User: The chemical problem here is a mixed surface. The site on this target, a GRAM domain-containing protein from Clupeocephala, joins greasy side chains and aromatic rings to polar groups and charges of both signs, on strands and loops. A binder has to cover the grease while still giving the polar groups partners. The starting design is an 83-residue helical minibinder. I'd like to take edits one step at a time, each on the parent sequence, meaning the best design so far.

Target: MCKYITLLPCDWLRNSKQPPVPTYKQRLEDFKKLFKELPETERLLVDYPCALQRDILLQGRIYLSVNWVCFYSNVFRGTKITLTLKNITNMTREKTARFIPNAIQICTSTDKFFFTSFSAREKSYREFSRMWENTLLGKVRPCFTHLLLPATAHCPNRYSTRVYVQH
Starting binder: MTPEEKLEEKEKILKMPYSSKKEAKLVMQNVLLMMFNEYYDYYYYYKENNDEVKKELKFLKDRKNIQRLLRIAEEQLEKFEKQ

Predicted structure:
Amino acid sequence: MCKYITLLPCDWLRNSKQPPVPTYKQRLEDFKKLFKELPETERLLVDYPCALQRDILLQGRIYLSVNWVCFYSNVFRGTKITLTLKNITNMTREKTARFIPNAIQICTSTDKFFFTSFSAREKSYREFSRMWENTLLGKVRPCFTHLLLPATAHCPNRYSTRVYVQH
Amino acid sequence: MTPEEKLEEKEKILKMPYSSKKEAKLVMQNVLLMMFNEYYDYYYYYKENNDEVKKELKFLKDRKNIQRLLRIAEEQLEKFEKQ
């Protein structure tokens, strides 16, 4: 018995059956349950398993919505992060342990978050950076005031679909 | 990249010359989490289960592949215990 097998005990080693693949509706509902503070109209775009690097690696899931990046890990007492895309000051490709190109660092003016262990880091980075760039361009374009209107009044899909499809 | 090629890449990562036991443990945990996350990407994000996806999931759950990575990681960590 390897003494390091307990570093990452996971259900996939024990499960003999595959549960059904969750639908978008199910993933959206799980997202809303985890992050109840977000506007009810917020749409989930993609979500990925990854780990947040602190003193140890905290396995969890990162969520990209139209206006937010969120992370949840149930390791220990649980960890939640909610970031608005507009408050992100930097997003970079990073290497874990100097050699492993599987990490994304996301910074705000006050915090740095090192997310690692992405299975397809380039795909995740392109999707996150695309939405971040769309948010920055939306800040320059004339819009109705966000202070007086619900978030759905601005239809974020229309901005990202028409202006930013260049990939 | 085939599942076998992805496993070989993980073996190469585990065998690199890391400078400390702490760094080697981080790498071992990271590699195991990558394999776990590959499983969940295939399982969680596919709109449909097809034969290719099922083959990938079976490969990722194969205990021999997991045990092979763990054996390599243990050998690498033992180098630091003798120092």

What are the answers based on?

Expert: On computation alone: a structure prediction model supplies both the structures and the outcomes, and nobody has measured binding. In the starting model, the binder's helix 2 does most of the work, with helix 4 and a few other positions adding contacts. Where should we begin?

User: With F36M, in the middle of helix 2.

Expert: F36M is predicted to improve binding, so it joins the parent sequence. F36 packs on the target's C10, W12 and Q59. M36 keeps W12 and Q59, gives up C10, and reaches target L8 and P9. Methionine is still greasy but has no rigid ring, which probably suits this mostly greasy pocket.

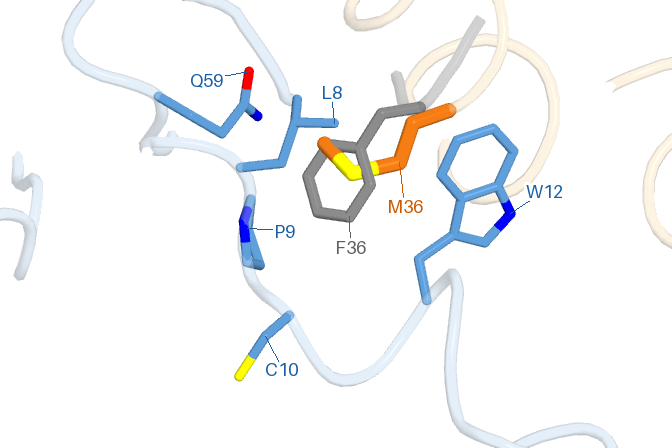
Close-up of F36M, old side chain gray and new one orange, with target L8, P9, C10, W12 and Q59 in blue. Throughout, dashed lines are the polar contacts of just the one model drawn; the discussion ignores those that don't recur across predictions.

User: What does L33I do, one turn earlier on the same helix?

Expert: It is expected to be a weaker binder, and L33 stays. L33 packs on target L8, L57 and Q59. I33 loses L8 and touches A51 and S117 instead, while neighboring N37 loses its hydrogen bond to target Q59. Both side chains are equally greasy, so the difference is probably one of shape.

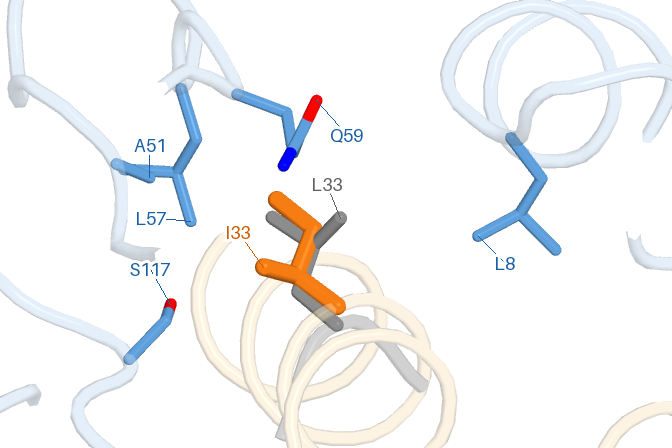
Close-up of L33I with target L8, A51, L57, Q59 and S117.

User: And E23Y, near the start of helix 2?

Expert: By the model, this edit is far less likely to bind, and it is dropped. E23 forms a salt bridge with target R98. With Y23 the model no longer settles on a clear placement for the binder. Tyrosine carries no negative charge to pair with R98, which may be part of the reason.

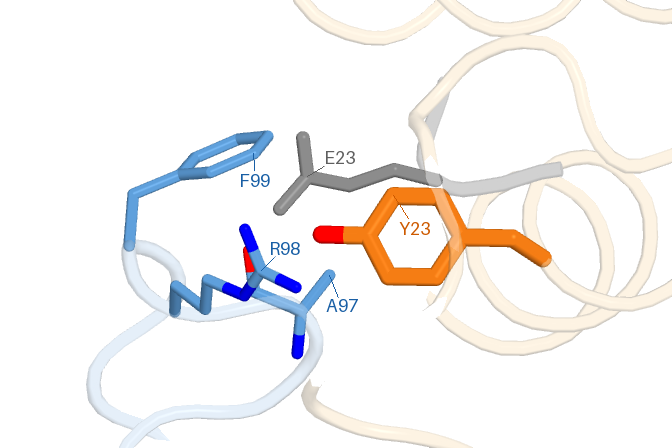
Close-up of E23Y with target A97, R98 and F99.

User: Q29Y puts a tyrosine on helix 2 as well. How does that fare?

Expert: It is predicted to impair binding severely, so Q29 remains. Q29 packs on target L57, and the Y29 version has no dependable pose to read contacts from. The likeliest reason is size: tyrosine is much bulkier than glutamine, and there may be no room for it.

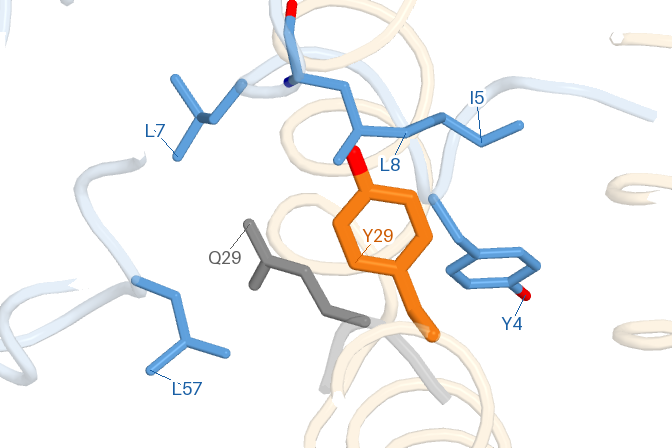
Close-up of Q29Y, laid onto the earlier design's pose, with target Y4, I5, L7, L8 and L57.

User: Now three together: Y43R+L60W+K61E. Position 43 is late in helix 2, and the other two are in helix 3.

Expert: The trio is predicted to destabilize the complex, and the parent sequence is unchanged. R43 keeps Y43's hydrogen bond to the backbone of target P19 and its packing on Q18 and V21, but not the packing on P19 and P20. W60, like L60, makes only slight contact with target W12. K61 had a hydrogen bond to the backbone of target N15, and E61 has no lasting contact. Reversing the charge at 61 may hurt, but the three effects can't be separated.

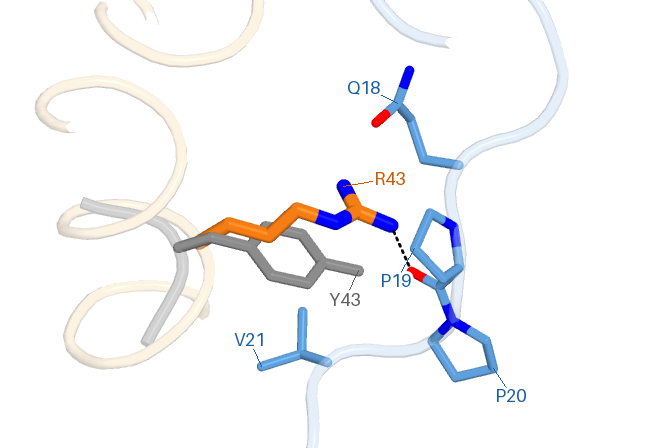
Close-up of Y43R with target Q18, P19, P20 and V21.

User: What about E9K+N30H+M36K, with one edit in helix 1 and two in helix 2?

Expert: This combination is far less likely to bind, by the model, and none of it is kept. E9 has no lasting target contact. N30 packs on target L57 and T96 and hydrogen-bonds to N102, T116 and S117, while M36 packs on L8, P9, W12 and Q59. The model finds no reliable placement for the edited binder. A charged lysine among greasy neighbors is a plausible cause, but so is the loss of N30, and this step can't choose between them.

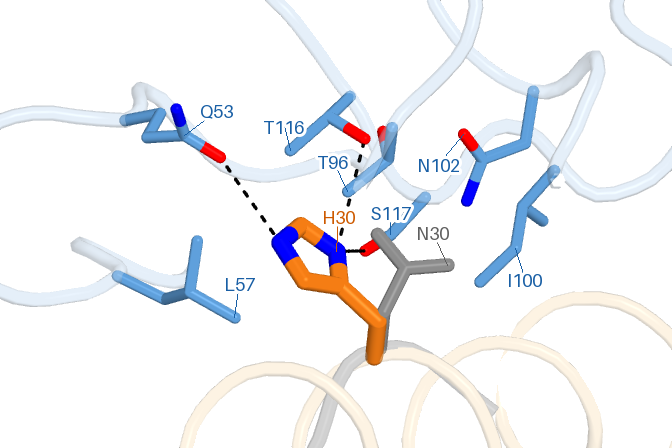
Close-up of N30H with target Q53, L57, T96, I100, N102, T116 and S117.

User: Then L33E+D41N+Y43F, all on helix 2.

Expert: It is expected to be a much weaker binder, so all three original residues stay. L33 packs on target L8, L57 and Q59. D41 packs on P49 and S119 and hydrogen-bonds to S119. Y43 packs on the stretch from Q18 to V21 and hydrogen-bonds to the backbone of P19. The edited binder's pose is too uncertain to show what replaces these. Putting a negative charge beside L8 and L57 probably costs something, though the blame can't be assigned.

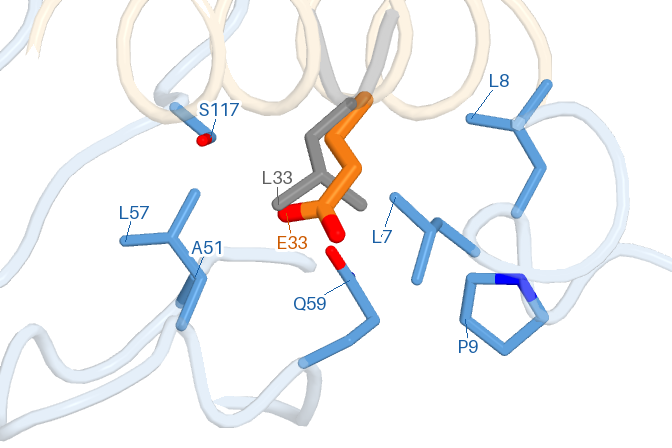
Close-up of L33E with target L7, L8, P9, A51, L57, Q59 and S117.

User: Can M36K be judged alone?

Expert: Yes, and alone it is still predicted to impair binding, though less drastically than the earlier trio containing it. M36 stays. K36 gains a salt bridge with target D11 and keeps P9 and W12, but loses L8 and Q59, and N37 loses its hydrogen bond to Q59. The new charge pair apparently doesn't repay the lost greasy contact.

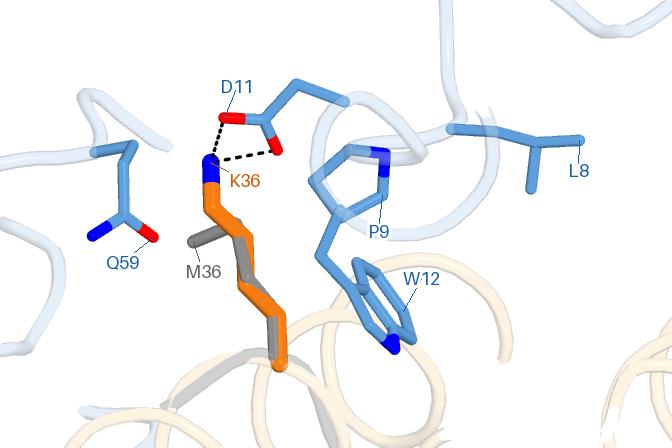
Close-up of M36K with target L8, P9, D11, W12 and Q59.

User: Next, L26F+Y43R+E74K. The first two are on helix 2 and the last is on helix 4.

Expert: This set is more likely to bind, by the model, and all three edits enter the parent sequence. F26 keeps L26's packing on target Q53 and L57 and adds T96. R43 hydrogen-bonds to Q18 and to the backbone of P19, and packs on V21. E74 only grazed target M1, and K74 has no lasting contact. M34 gains I100, while N30 loses its packing on T96. The larger aromatic ring at 26 may help by covering more surface, but the credit is shared. Y43R also appeared in a losing trio, so its value isn't settled.

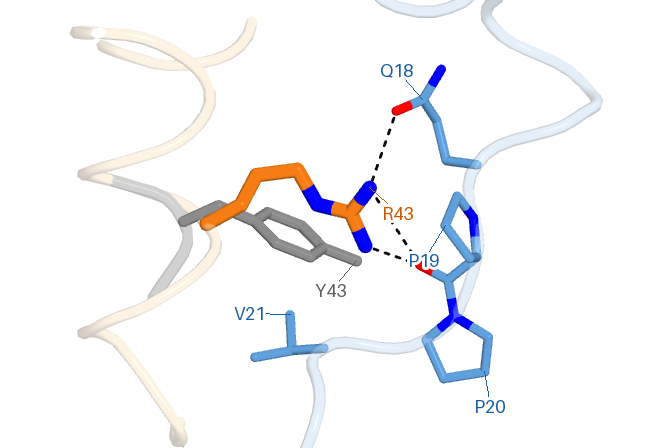
Close-up of Y43R with target Q18, P19, P20 and V21.

User: How about K25Y+L33M on helix 2, plus L77K on helix 4?

Expert: Together they are predicted to destabilize the complex, and they are left out. M33 keeps L57 but loses Q59. L77 packs on target Y4, and K77 has no steady contact. Y25 loses even K25's slight touch on Y4. Elsewhere, Q29 gains L57, but M28 loses Y4 and M34 loses I100. Swapping greasy L77 for a charged lysine probably weakens the contact with Y4's ring, although the trio hides each edit's share.

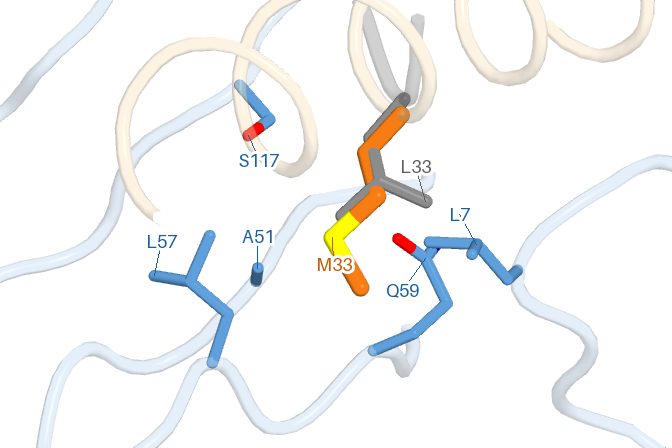
Close-up of L33M with target L7, A51, L57, Q59 and S117.

User: And E23K+E38R+D41H, which changes three acidic residues on helix 2?

Expert: The model expects a far weaker binder, so the acids stay. E23 pairs with target R98, E38 packs on S119, and D41 packs on P49 and hydrogen-bonds to S119. No trustworthy pose survives the edits. K23 would set positive against positive at R98, a likely problem, but not one this step isolates.

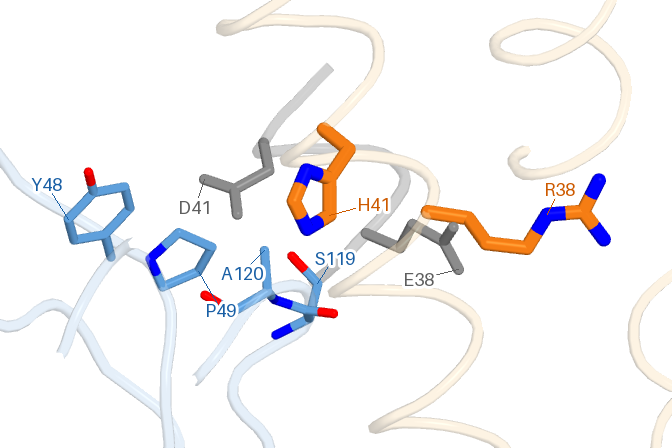
Close-up of D41H and E38R, laid onto the earlier design's pose, with target Y48, P49, S119 and A120.

User: Y39M+R43E on helix 2, with L77F on helix 4?

Expert: That combination is less likely to bind, by the model, and is not carried forward. The whole pose shifts. M39 keeps W12 but loses Y39's hydrogen bond to target Q18. E43 gives up Q18, P19 and V21 for a salt bridge with R27 and packing on V46 and Y48. F77 still packs on Y4. E43 also sits near target D47, and that like charge may offset the gain at R27. With the pose moving, no single edit can be blamed.

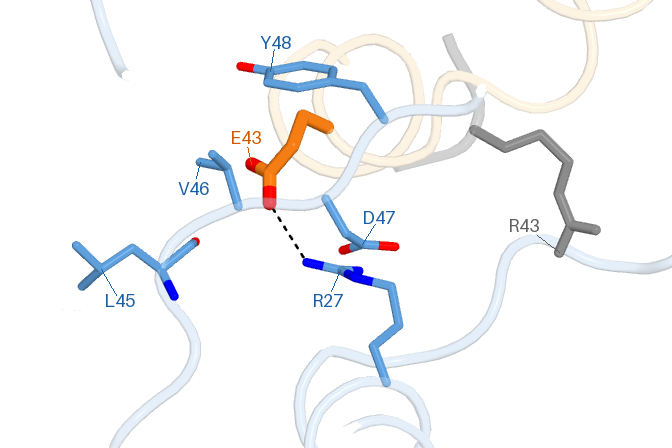
Close-up of R43E, the old binder laid onto the new pose, with target R27, L45, V46, D47 and Y48.

User: What happens with M34F+M36I+R43K, all on helix 2?

Expert: Binding is predicted to be badly impaired, and the parent sequence stands. M34 packs on target I100, N102 and S117; M36 on P9, W12 and Q59; R43 holds Q18, the P19 backbone and V21. The edited binder has no clear pose. These swaps keep the greasy or positive character of each position, so the contacts don't explain so large a loss.

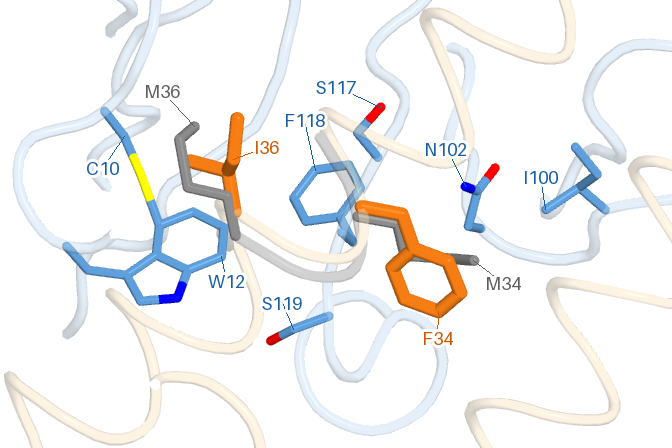
Close-up of M34F and M36I with target C10, W12, I100, N102, S117, F118 and S119.

User: Try M16H+M34Q+Y45E: a loop position, then two on helix 2.

Expert: This trio is predicted to stabilize the complex, and all three edits are carried forward. H16 loses M16's packing on target F99. Q34 gives up I100 but hydrogen-bonds to N102 and to the backbone of F118. E45 trades Y45's contacts with V46, D47 and Y48 for a salt bridge with K123. N30 adds a backbone hydrogen bond to S117, and D41 packs on S119. Matching polar and charged partners at 34 and 45 probably helps, though the edits were not tested apart.

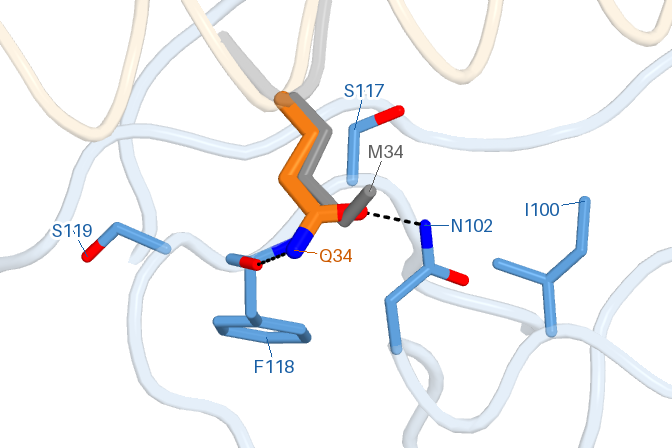
Close-up of M34Q with target I100, N102, S117, F118 and S119.

User: And Y40Q, also on helix 2?

Expert: It is expected to be a much weaker binder, so Y40 stays. Y40 packs on target W12, while Q40 packs on P49. F59 moves onto W12, K17 and Q18, but F26 loses T96, M35 loses W12 and M36 loses Q59. Glutamine has no aromatic ring to offer W12, which likely matters.

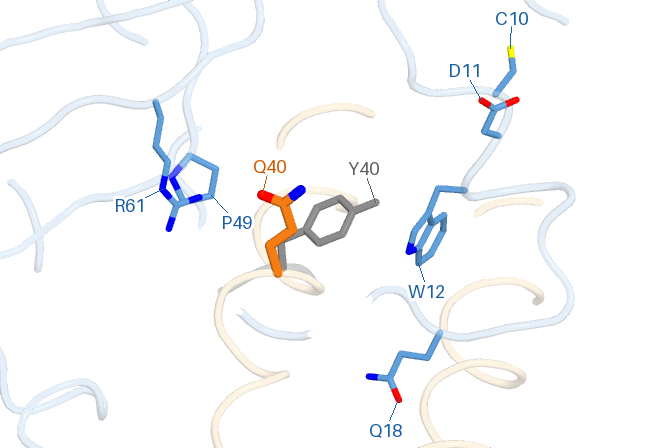
Close-up of Y40Q with target C10, D11, W12, Q18, P49 and R61.

User: So which sequence comes out best?

Expert: The parent sequence from the M16H+M34Q+Y45E step. It also carries F36M, L26F, Y43R and E74K, and is predicted to be a far stronger binder than the start.

Final binder: MTPEEKLEEKEKILKHPYSSKKEAKFVMQNVLLQMMNEYYDYRYEYKENNDEVKKELKFLKDRKNIQRLLRIAKEQLEKFEKQ

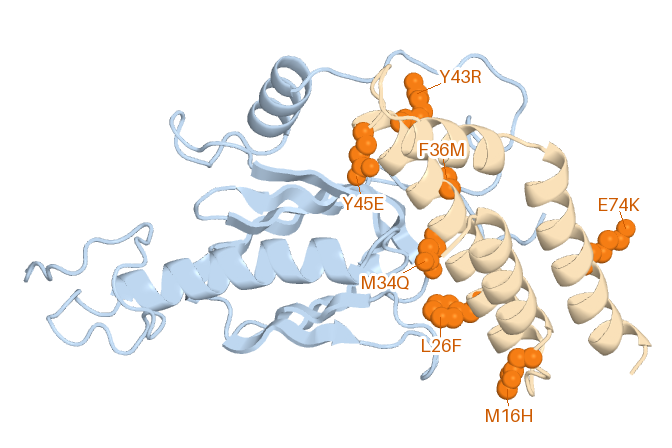
The whole final complex, target pale blue and binder pale orange, with the side chains that differ from the start as orange spheres.

User: What does this target want from a binder?

Expert: The predictions favor a helix 2 that is greasy in the middle and polar where the target is polar. Position 33 should stay leucine, since isoleucine alone does worse and methionine or glutamate fail in combinations. Position 36 favors methionine over phenylalanine or lysine. Phenylalanine at 26 looks useful against L57 and T96, and Y40 should keep its ring on W12.

Around the grease, N30, N37 and D41 supply hydrogen bonds, to N102, T116 and S117, to Q59 and S117, and to S119. Q34 and E45 look well matched to N102 and K123, but they arrived together. Arginine at 43 is in the best design, yet its own effect is unproven.

Avoid lysine at 36, bulky tyrosine at 29, and tyrosine at 23. The final model no longer lists E23's salt bridge with R98, so the case for keeping that glutamate rests on the failed edits. H16 and K74 make no lasting contact, so their worth remains unclear.